# A helical minibinder against a GntR family regulator, mutation by mutation

Target, a GntR family transcriptional regulator from Geodermatophilus obscurus (possibly one domain of it): MWQVVTTFRPHTMQVAVLQELRRRIHDGELRPGTVIRVDAVAGALGVSRMPVREARMILEGEGLVTHRPHVGFTVPSLTAEELEEIYFIRALLEDEALRRALENTTDADRAAAREACRAAEEALHHGQVNAFSDNGRRFHEALLVPCHMPRLLRQLAGAQLGTCPPTDTPTGRP

Starting binder, 65 residues: SEDELEKEEDKLEKARQELEKVLDDDDKEFRELIQKIMRLFHKPQIVFNLERNEEDDREDREDRR

Modelled complex:
């Protein structure tokens, strides 16, 4: 009876595909502008199309893949000017969110932000990109969620302003 | 590239140390410091360099096992 109930198996395959695609994007094997074709990825990784589609959806939500009309799903590319504009927009929204959040921020929130920053510093020192990203998210949450503006926070987390993909240039300017 | 990573590590460390000095401050300077730290989390070069270094080290170790 218990063995007939579906075990969540897509987690293992989907996670493996997701991690491999992230790796290829971050190490440059999938360069900015590359079209992510589900059939080609499935063939290259020796998996079916479904876990590839699911991984692509997650990557799109993270901003590492974007849909371009008439081209398909690609690894996005940002110029230095576009990146500076994103930071400008983020700074405006974050300042207002912070101003409101500080009226509700608790000692526990401040401690969580402090710990996330310390952990991110340690992750950066050891080259652990996933841990760095996780603690960056925790830092943002500890300090911004108390603003009680979920629509604003969704904009900050969304594909337009969220996780920034690699640039075309080898040197990243802020 | 390793030079750039060390510079970003220094920036984050200094910003964290400043945060500890002004943690109980609710004014504009505190908010600007928090935004500076948040921007460091979103720099693509840091993410790109961290991922490349971590994967190279792990692949080399796994292949030799």
């Amino acid at each position: 009876m218990w063995q007939v109930v579906t075990t969540f198996r897509p987690h293992t395959m989907q996670v493996a595909v997701l991690q491999e695609l992230r790796r290829r994007i971050h190490d440059g094997e999938l360069r900015p502008g590359t079209v992510i074709r589900v059939d080609a990825v499935a063939g290259a990784l020796g998996v079916s199309r479904m876990p590839v589609r699911e991984a692509r959806m997650i990557l799109e939500g993270e901003g590492l893949v974007t849909h371009r009309p008439h081209v398909g799903f690609t690894v996005p590319s940002l110029t230095a000017e576009e990146l500076e504009e994103i930071y400008f927009i983020r700074a405006l929204l974050e300042d207002e969110a912070l101003r409101r959040a500080l009226e509700n921020t608790t000692d526990a929130d401040r401690a969580a932000a402090r710990e996330a920053c310390r952990a991110a510093e340690e992750a950066l020192h050891h080259g652990q990109v996933n841990a760095f990203s996780d603690n960056g998210r925790r830092f943002h949450e500890a300090l911004l969620v108390p603003c009680h503006m979920p629509r604003l926070l969704r904009q900050l987390a969304g594909a337009q302003l969220g996780t920034c993909p690699p640039t075309d240039t080898p040197t990243g300017r802020p | 590239s390793e030079d750039e990573l060390e510079k970003e590590e220094d920036k984050l460390e200094k910003a964290r140390q400043e945060l500890e000095k002004v943690l109980d401050d609710d004014d504009k300077e505190f908010r600007e410091l928090i935004q500076k730290i948040m921007r460091l989390f979103h720099k693509p070069q840091i993410v790109f360099n961290l991922e490349r270094n971590e994967e190279d080290d792990r692949e080399d170790r796994e292949d030799r096992r």

The site is mostly helical, with a hydrophobic surface (Leu98, Leu102, Leu124, Phe132, Phe139, Leu143) bordered by charged residues such as Asp95, Arg114 and Glu121. The binder lays two helices against it, joined by a loop. Positions above 65 always belong to the target, and lower ones are the binder's unless stated otherwise.

All structures and binding effects here are computed, and however plausible, none has been measured. Each mutant is built on and compared with the reference, the best design up to that point.

## Aspartate 24 to asparagine

This mutant is predicted to bind worse, so the starting design stays the reference. Asp24, in the loop, only grazes the target's Arg110. Losing a negative charge near arginine could matter, but the mutant has no reliable pose to check this against.

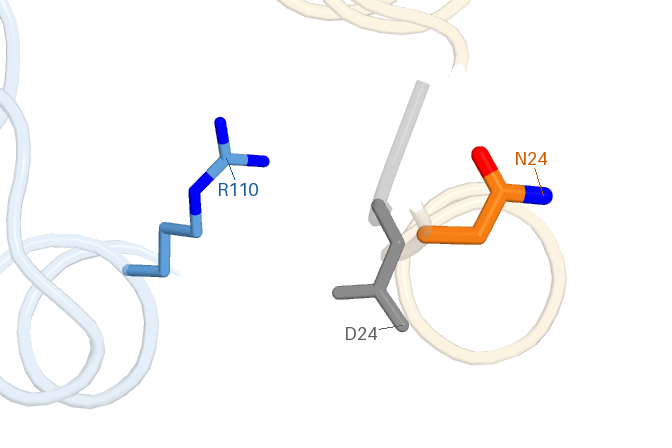
Aspartate 24 to asparagine beside Arg110, with the old side chain gray, the new one orange and target residues blue. The close-ups each come from a single predicted structure, whose polar contacts are dashed; some don't hold up in repeat predictions, and the text doesn't count them.

## Glutamate 9 to aspartate, glutamate 51 to leucine, glutamate 54 to alanine and glutamate 55 to leucine

Predicted affinity is lower, and the set is dropped. Glu9 on helix 1 rests against Leu124, while the other three, on helix 2, have no consistent target contact. A shorter side chain might miss Leu124, but the mutant's placement is uncertain and the mutations cannot be separated.

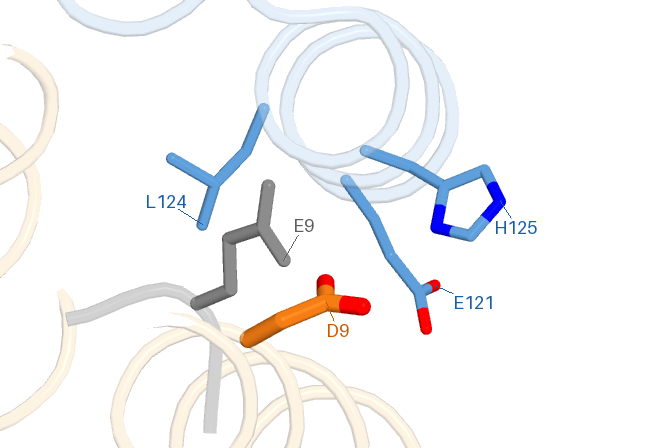
Glutamate 9 to aspartate near the target's Glu121, Leu124 and His125.

## Arginine 16 to glutamate, leucine 23 to asparagine, leucine 40 to isoleucine and glutamine 45 to asparagine

The combination is computed to be favorable and becomes the reference. Position 16 trades its salt bridge with Glu121 for a like-charge pairing, but hydrogen bonds to the backbone of Arg118. Asn23 loses the leucine's contact with Arg114, and Ile40 skims Phe132 just as Leu40 does. Position 45 leaves Thr171 and brushes the target around Pro165.

The binder also shifts, and its Glu20 gains a salt bridge with Arg118. The benefit may come from this new seating, but no single mutation can be credited.

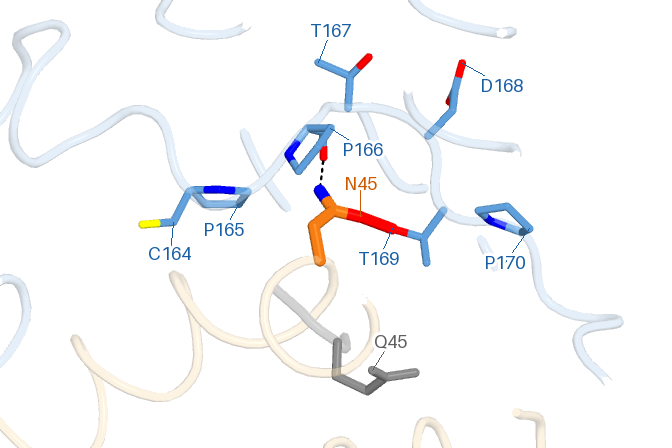
Glutamine 45 to asparagine beside the target stretch from Cys164 to Pro170.

## Isoleucine 37 to proline and leucine 50 to phenylalanine

Predicted affinity decreases sharply, and neither mutation is kept. Ile37 sits against Cys117 and Phe139, whereas Leu50 has no stable contact. Proline lacks the backbone NH that a helix needs, so a disrupted helix 2 is a reasonable suspect, though the pair yields no dependable pose.

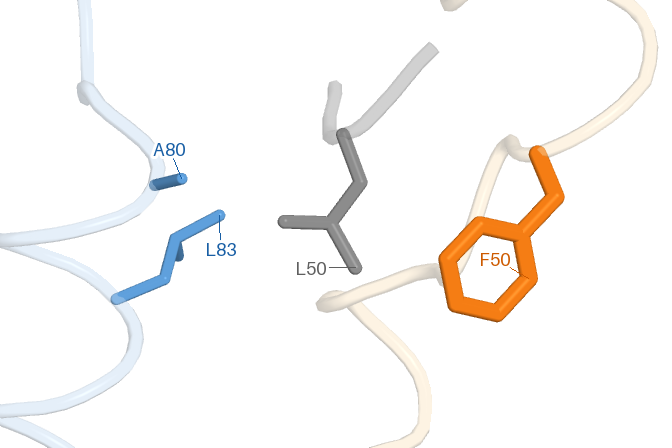
Leucine 50 to phenylalanine, overlaid on the reference pose near Ala80 and Leu83.

## Leucine 12 to phenylalanine, glutamate 16 to aspartate, glutamate 20 to valine and arginine 31 to glutamate

The modelled interaction gets much weaker, so the reference stands. There is no trustworthy pose, but the old contacts suggest several hazards. Phenylalanine may crowd the space Leu12 occupies by Cys117, Ala120 and Glu121, and Asp16 has less reach toward Arg118. Val20 cannot form the salt bridge with Arg118, and Glu31 puts an acid where arginine pairs with Asp95.

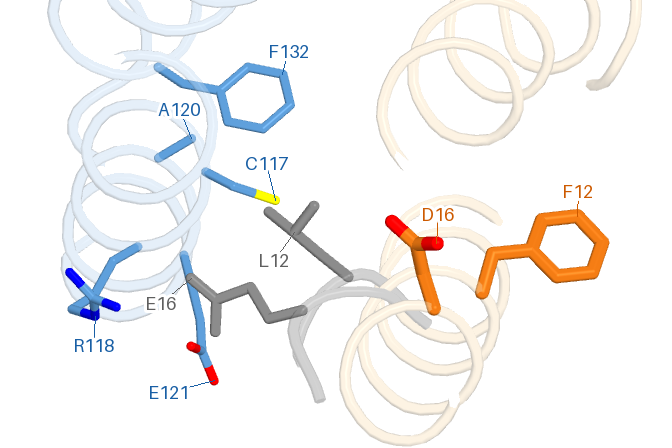
Leucine 12 to phenylalanine and glutamate 16 to aspartate, overlaid on the reference pose near Cys117, Arg118, Ala120 and Glu121.

## Glutamate 16 to arginine and arginine 65 to glutamine

This pair is predicted to bind better and is carried forward. The restored Arg16 lies along Cys117 and Arg118 and again forms a salt bridge with Glu121, replacing a like-charge pairing. The binder's Phe41 also picks up His140. Position 65 has no lasting target contact either way, so the charge match at 16 is the likelier explanation, although it is not tested alone.

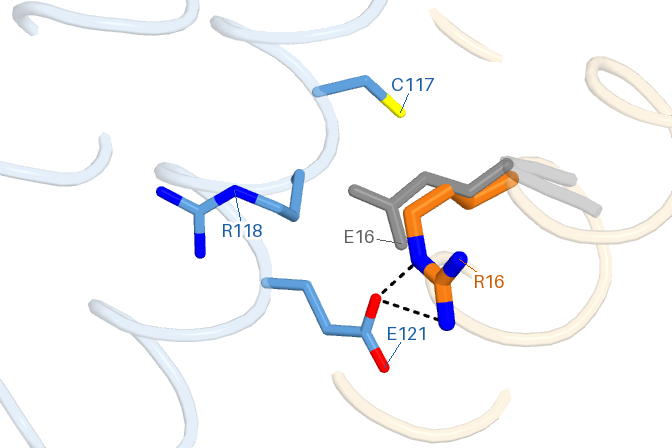
Glutamate 16 to arginine with the target's Cys117, Arg118 and Glu121.

## Proline 44 to isoleucine

Predicted affinity increases substantially, making this the new reference. Pro44, within helix 2, hardly reaches Pro165, whereas Ile44 nestles against Leu124 and Phe132. A branched hydrocarbon suits that nonpolar patch, and removing proline probably steadies the helix too.

The binder settles into a different position. Its Val22 backbone hydrogen bonds to Arg114, Asp27 replaces Asp24 as the salt bridge partner of Arg110, and Phe30 also meets Arg110. Leu12 loses Ala120, and the binder's Arg31 loses its bridge to Asp95.

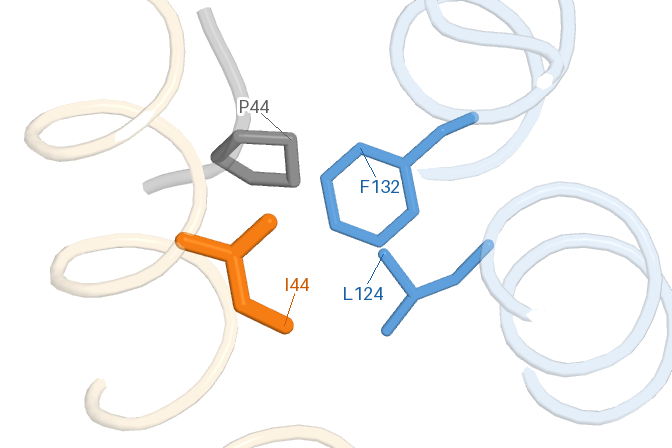
Proline 44 to isoleucine against Leu124 and Phe132, with the old binder overlaid on the new pose.

## Phenylalanine 48 to tryptophan

Predicted affinity is about the same, so Phe48 stays. The larger ring keeps Val129 and Phe132 and adds Leu124. Elsewhere, Arg52 gains Pro166 while Ile46 loses Leu83. Either aromatic seems to cover this patch adequately.

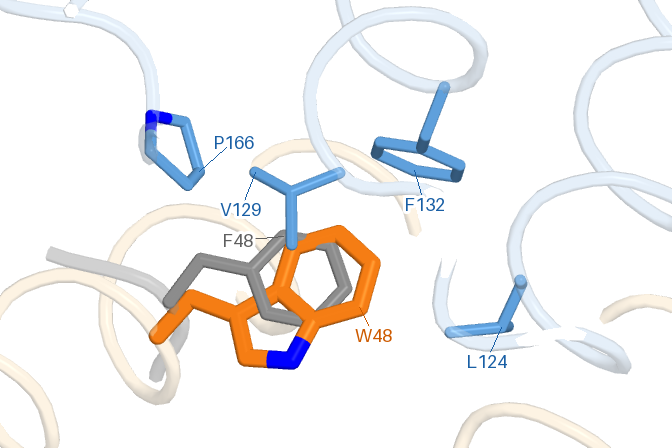
Phenylalanine 48 to tryptophan near Leu124, Val129, Phe132 and Pro166.

## Glutamate 13 to arginine and methionine 38 to phenylalanine

The modelled interaction is essentially unchanged, and the pair is not adopted. On helix 1, Arg13 turns a like-charge pairing with Glu121 into a salt bridge. On helix 2, Phe38 touches the same residues as methionine: Glu94, Phe139, His140 and Leu144. The contacts do not explain why the better charge match brings no net gain.

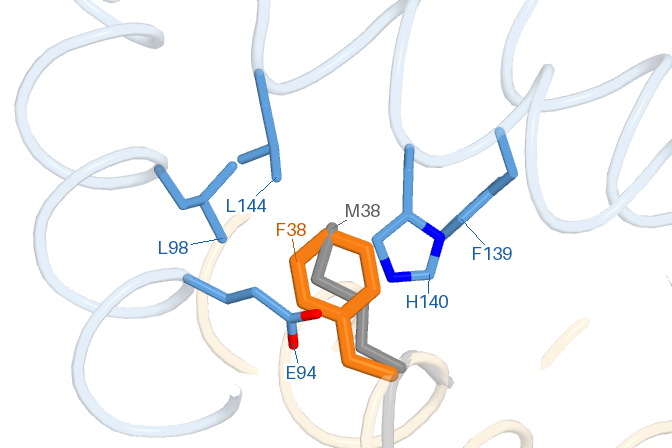
Methionine 38 to phenylalanine among Glu94, Leu98, Phe139, His140 and Leu144.

## Glutamate 9 to methionine

This is computed to be neutral, and Glu9 remains. Methionine still lies against Leu124 and His125 but gives up the hydrogen bond to His125, and Asp56 loses a salt bridge with the target's Arg31. A long side chain may matter more here than that hydrogen bond.

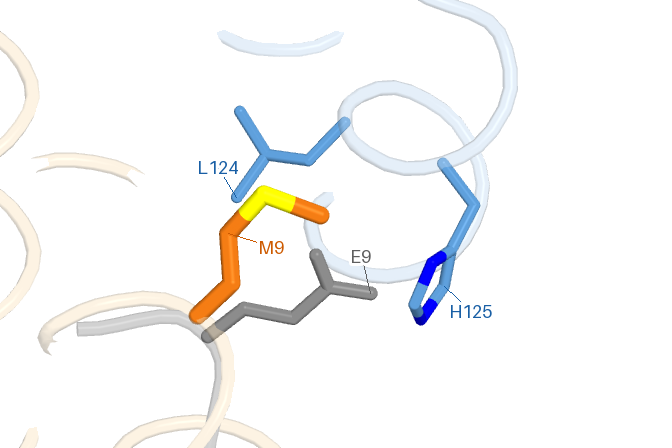
Glutamate 9 to methionine beside Leu124 and His125.

## Aspartate 56 to asparagine

Predicted affinity holds level, leaving the reference as it is. Late in helix 2, Asn56 gives up the salt bridge with the target's Arg31 and only brushes the target's Pro32 and Arg173. Asp24 regains Arg110 and Asn53 hydrogen bonds to Ser77, while Val22 loses its bond to Arg114. The peripheral bridge at 56 looks dispensable.

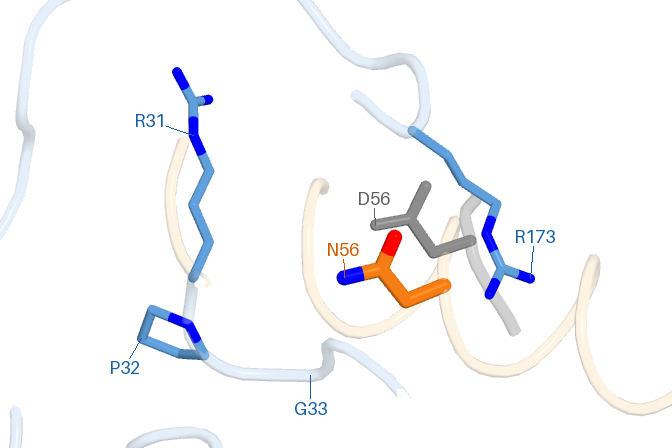
Aspartate 56 to asparagine near the target's Arg31, Pro32, Gly33 and Arg173.

## Asparagine 49 to valine

The mutant is predicted to bind about as well and is not kept. Both side chains lean on Leu83, so the more hydrophobic valine finds no new partner. The bridge from Asp56 to the target's Arg31 again drops out.

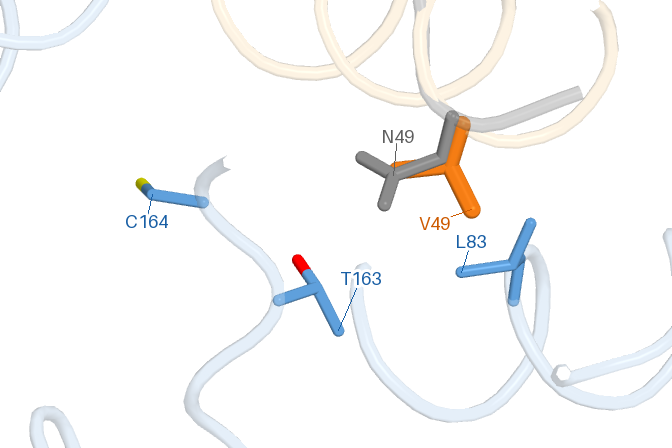
Asparagine 49 to valine near Leu83, Thr163 and Cys164.

## Isoleucine 34 to arginine and phenylalanine 41 to glutamine

Predicted affinity is far lower, and both mutations are discarded. Ile34 contacts Leu98, Phe139 and Leu143, while Phe41 covers Ala120, Phe132, Gly136 and Phe139. No credible pose emerges. Burying a charge and an amide against this nonpolar surface is probably costly, though their shares are unknown.

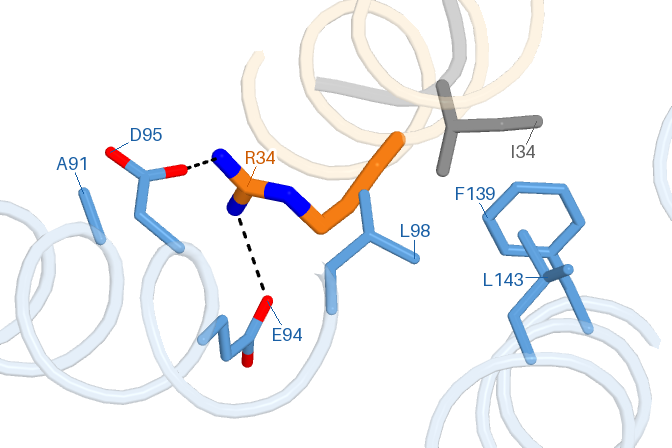
Isoleucine 34 to arginine near Glu94, Asp95, Leu98, Phe139 and Leu143.

## Arginine 31 to lysine

The modelled interaction barely changes, so arginine stays. In the reference, the binder's Arg31 lies across Leu98, Arg99 and Leu102 without a salt bridge. Lysine keeps both leucine contacts and loses Arg99 at no apparent cost.

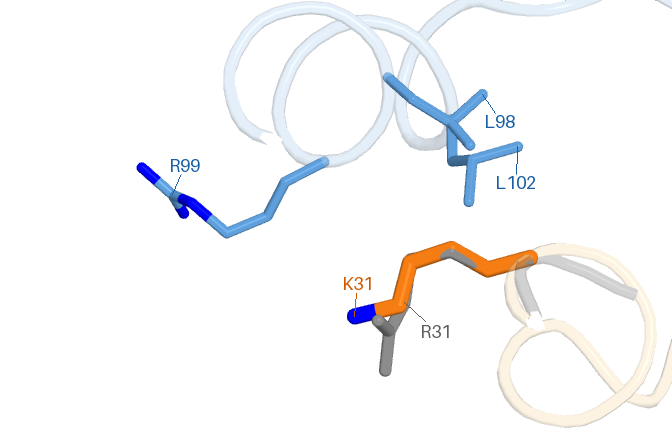
Arginine 31 to lysine beside Leu98, Arg99 and Leu102.

## Arginine 31 to serine

Predicted affinity is comparable, and the reference is retained. Serine only just reaches Leu98 and Leu102, while Arg52 picks up Pro166. Together with the lysine result, this suggests that position 31 needs neither length nor positive charge in this pose.

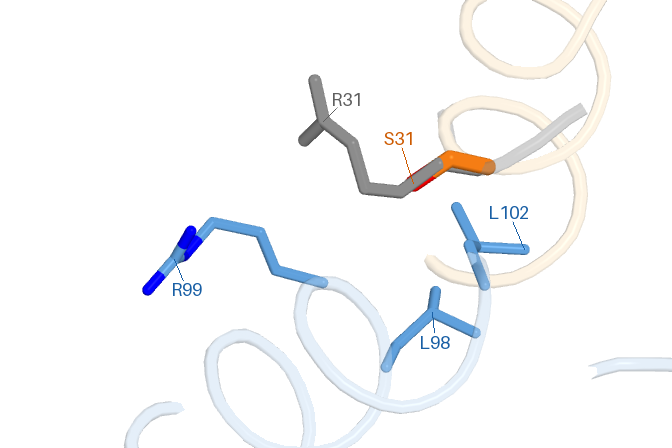
Arginine 31 to serine beside Leu98, Arg99 and Leu102.

## Aspartate 60 to alanine

The computed effect is negligible, and Asp60 stays. Neither side chain, near the end of helix 2, engages the target consistently. Asp56 loses its bridge to the target's Arg31, again without an evident penalty.

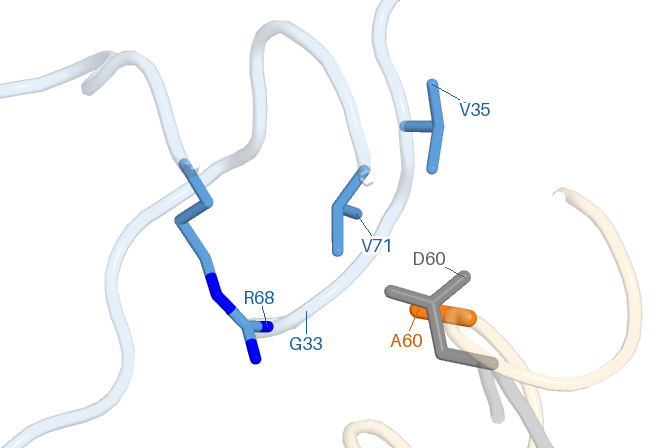
Aspartate 60 to alanine near the target's Gly33, Val35, Arg68 and Val71, with the old binder overlaid on the new pose.

## Isoleucine 34 to valine and methionine 38 to phenylalanine

This pair is predicted to bind much like the reference and is not adopted. Val34 still reaches Leu98, Phe139 and Leu143, and Phe38 preserves the methionine's contacts. The binder's Arg31 loses Arg99. The central surface seems to tolerate modest size changes when the side chains stay hydrophobic.

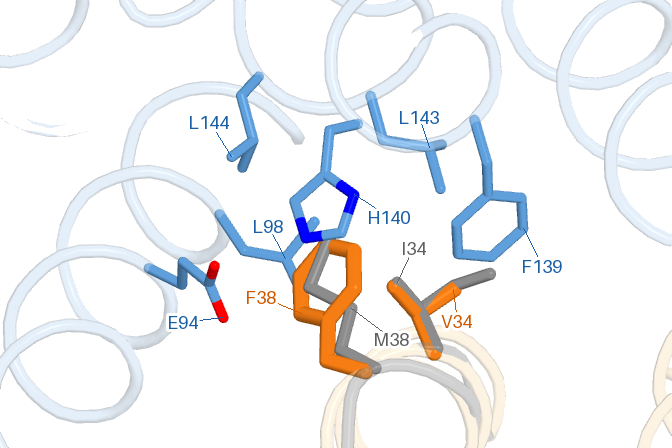
Isoleucine 34 to valine and methionine 38 to phenylalanine among Leu98, Phe139, His140, Leu143 and Leu144.

## The best design and what this target wants

The best design is the proline 44 to isoleucine mutant, which also carries Asn23, Ile40, Asn45 and Gln65. It has a confidently modelled interface and is predicted to bind far better than the start.

Its sequence: SEDELEKEEDKLEKARQELEKVNDDDDKEFRELIQKIMRIFHKINIVFNLERNEEDDREDREDRQ

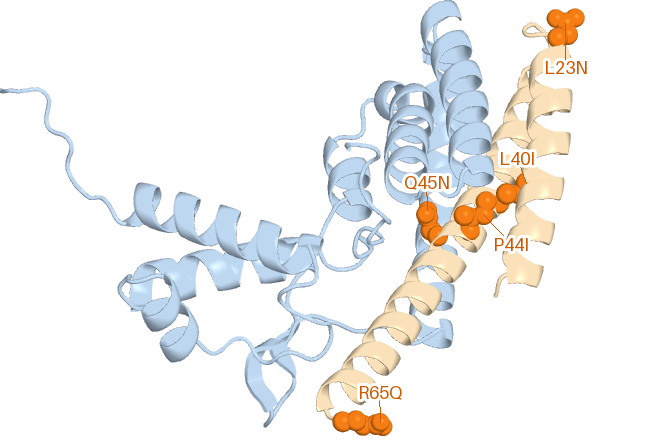
The final complex, with the target pale blue, the binder pale orange and side chains that differ from the start as orange spheres.

The predictions favor an unbroken helix 2 with a hydrophobic face. Phe30, Ile34, Ile37, Met38, Phe41, Ile44 and Phe48 cover the target from Leu98 and Leu102 across Phe139 to Leu124 and Phe132. Isoleucine in place of proline at 44 has the clearest support, since that mutation is tested alone. Valine at 34 with phenylalanine at 38 is tolerated, as is tryptophan at 48.

Around that face, the predictions favor arginine at 16 opposite Glu121, acids at 24 and 27 near Arg110 and Arg114, and probably a long side chain at 9. Positions 31, 49, 56 and 60 accept the substitutions tried in the final pose. On the evidence of combined mutations, avoid proline at 37, charged or polar side chains at 34 and 41, and removing several salt bridges at once.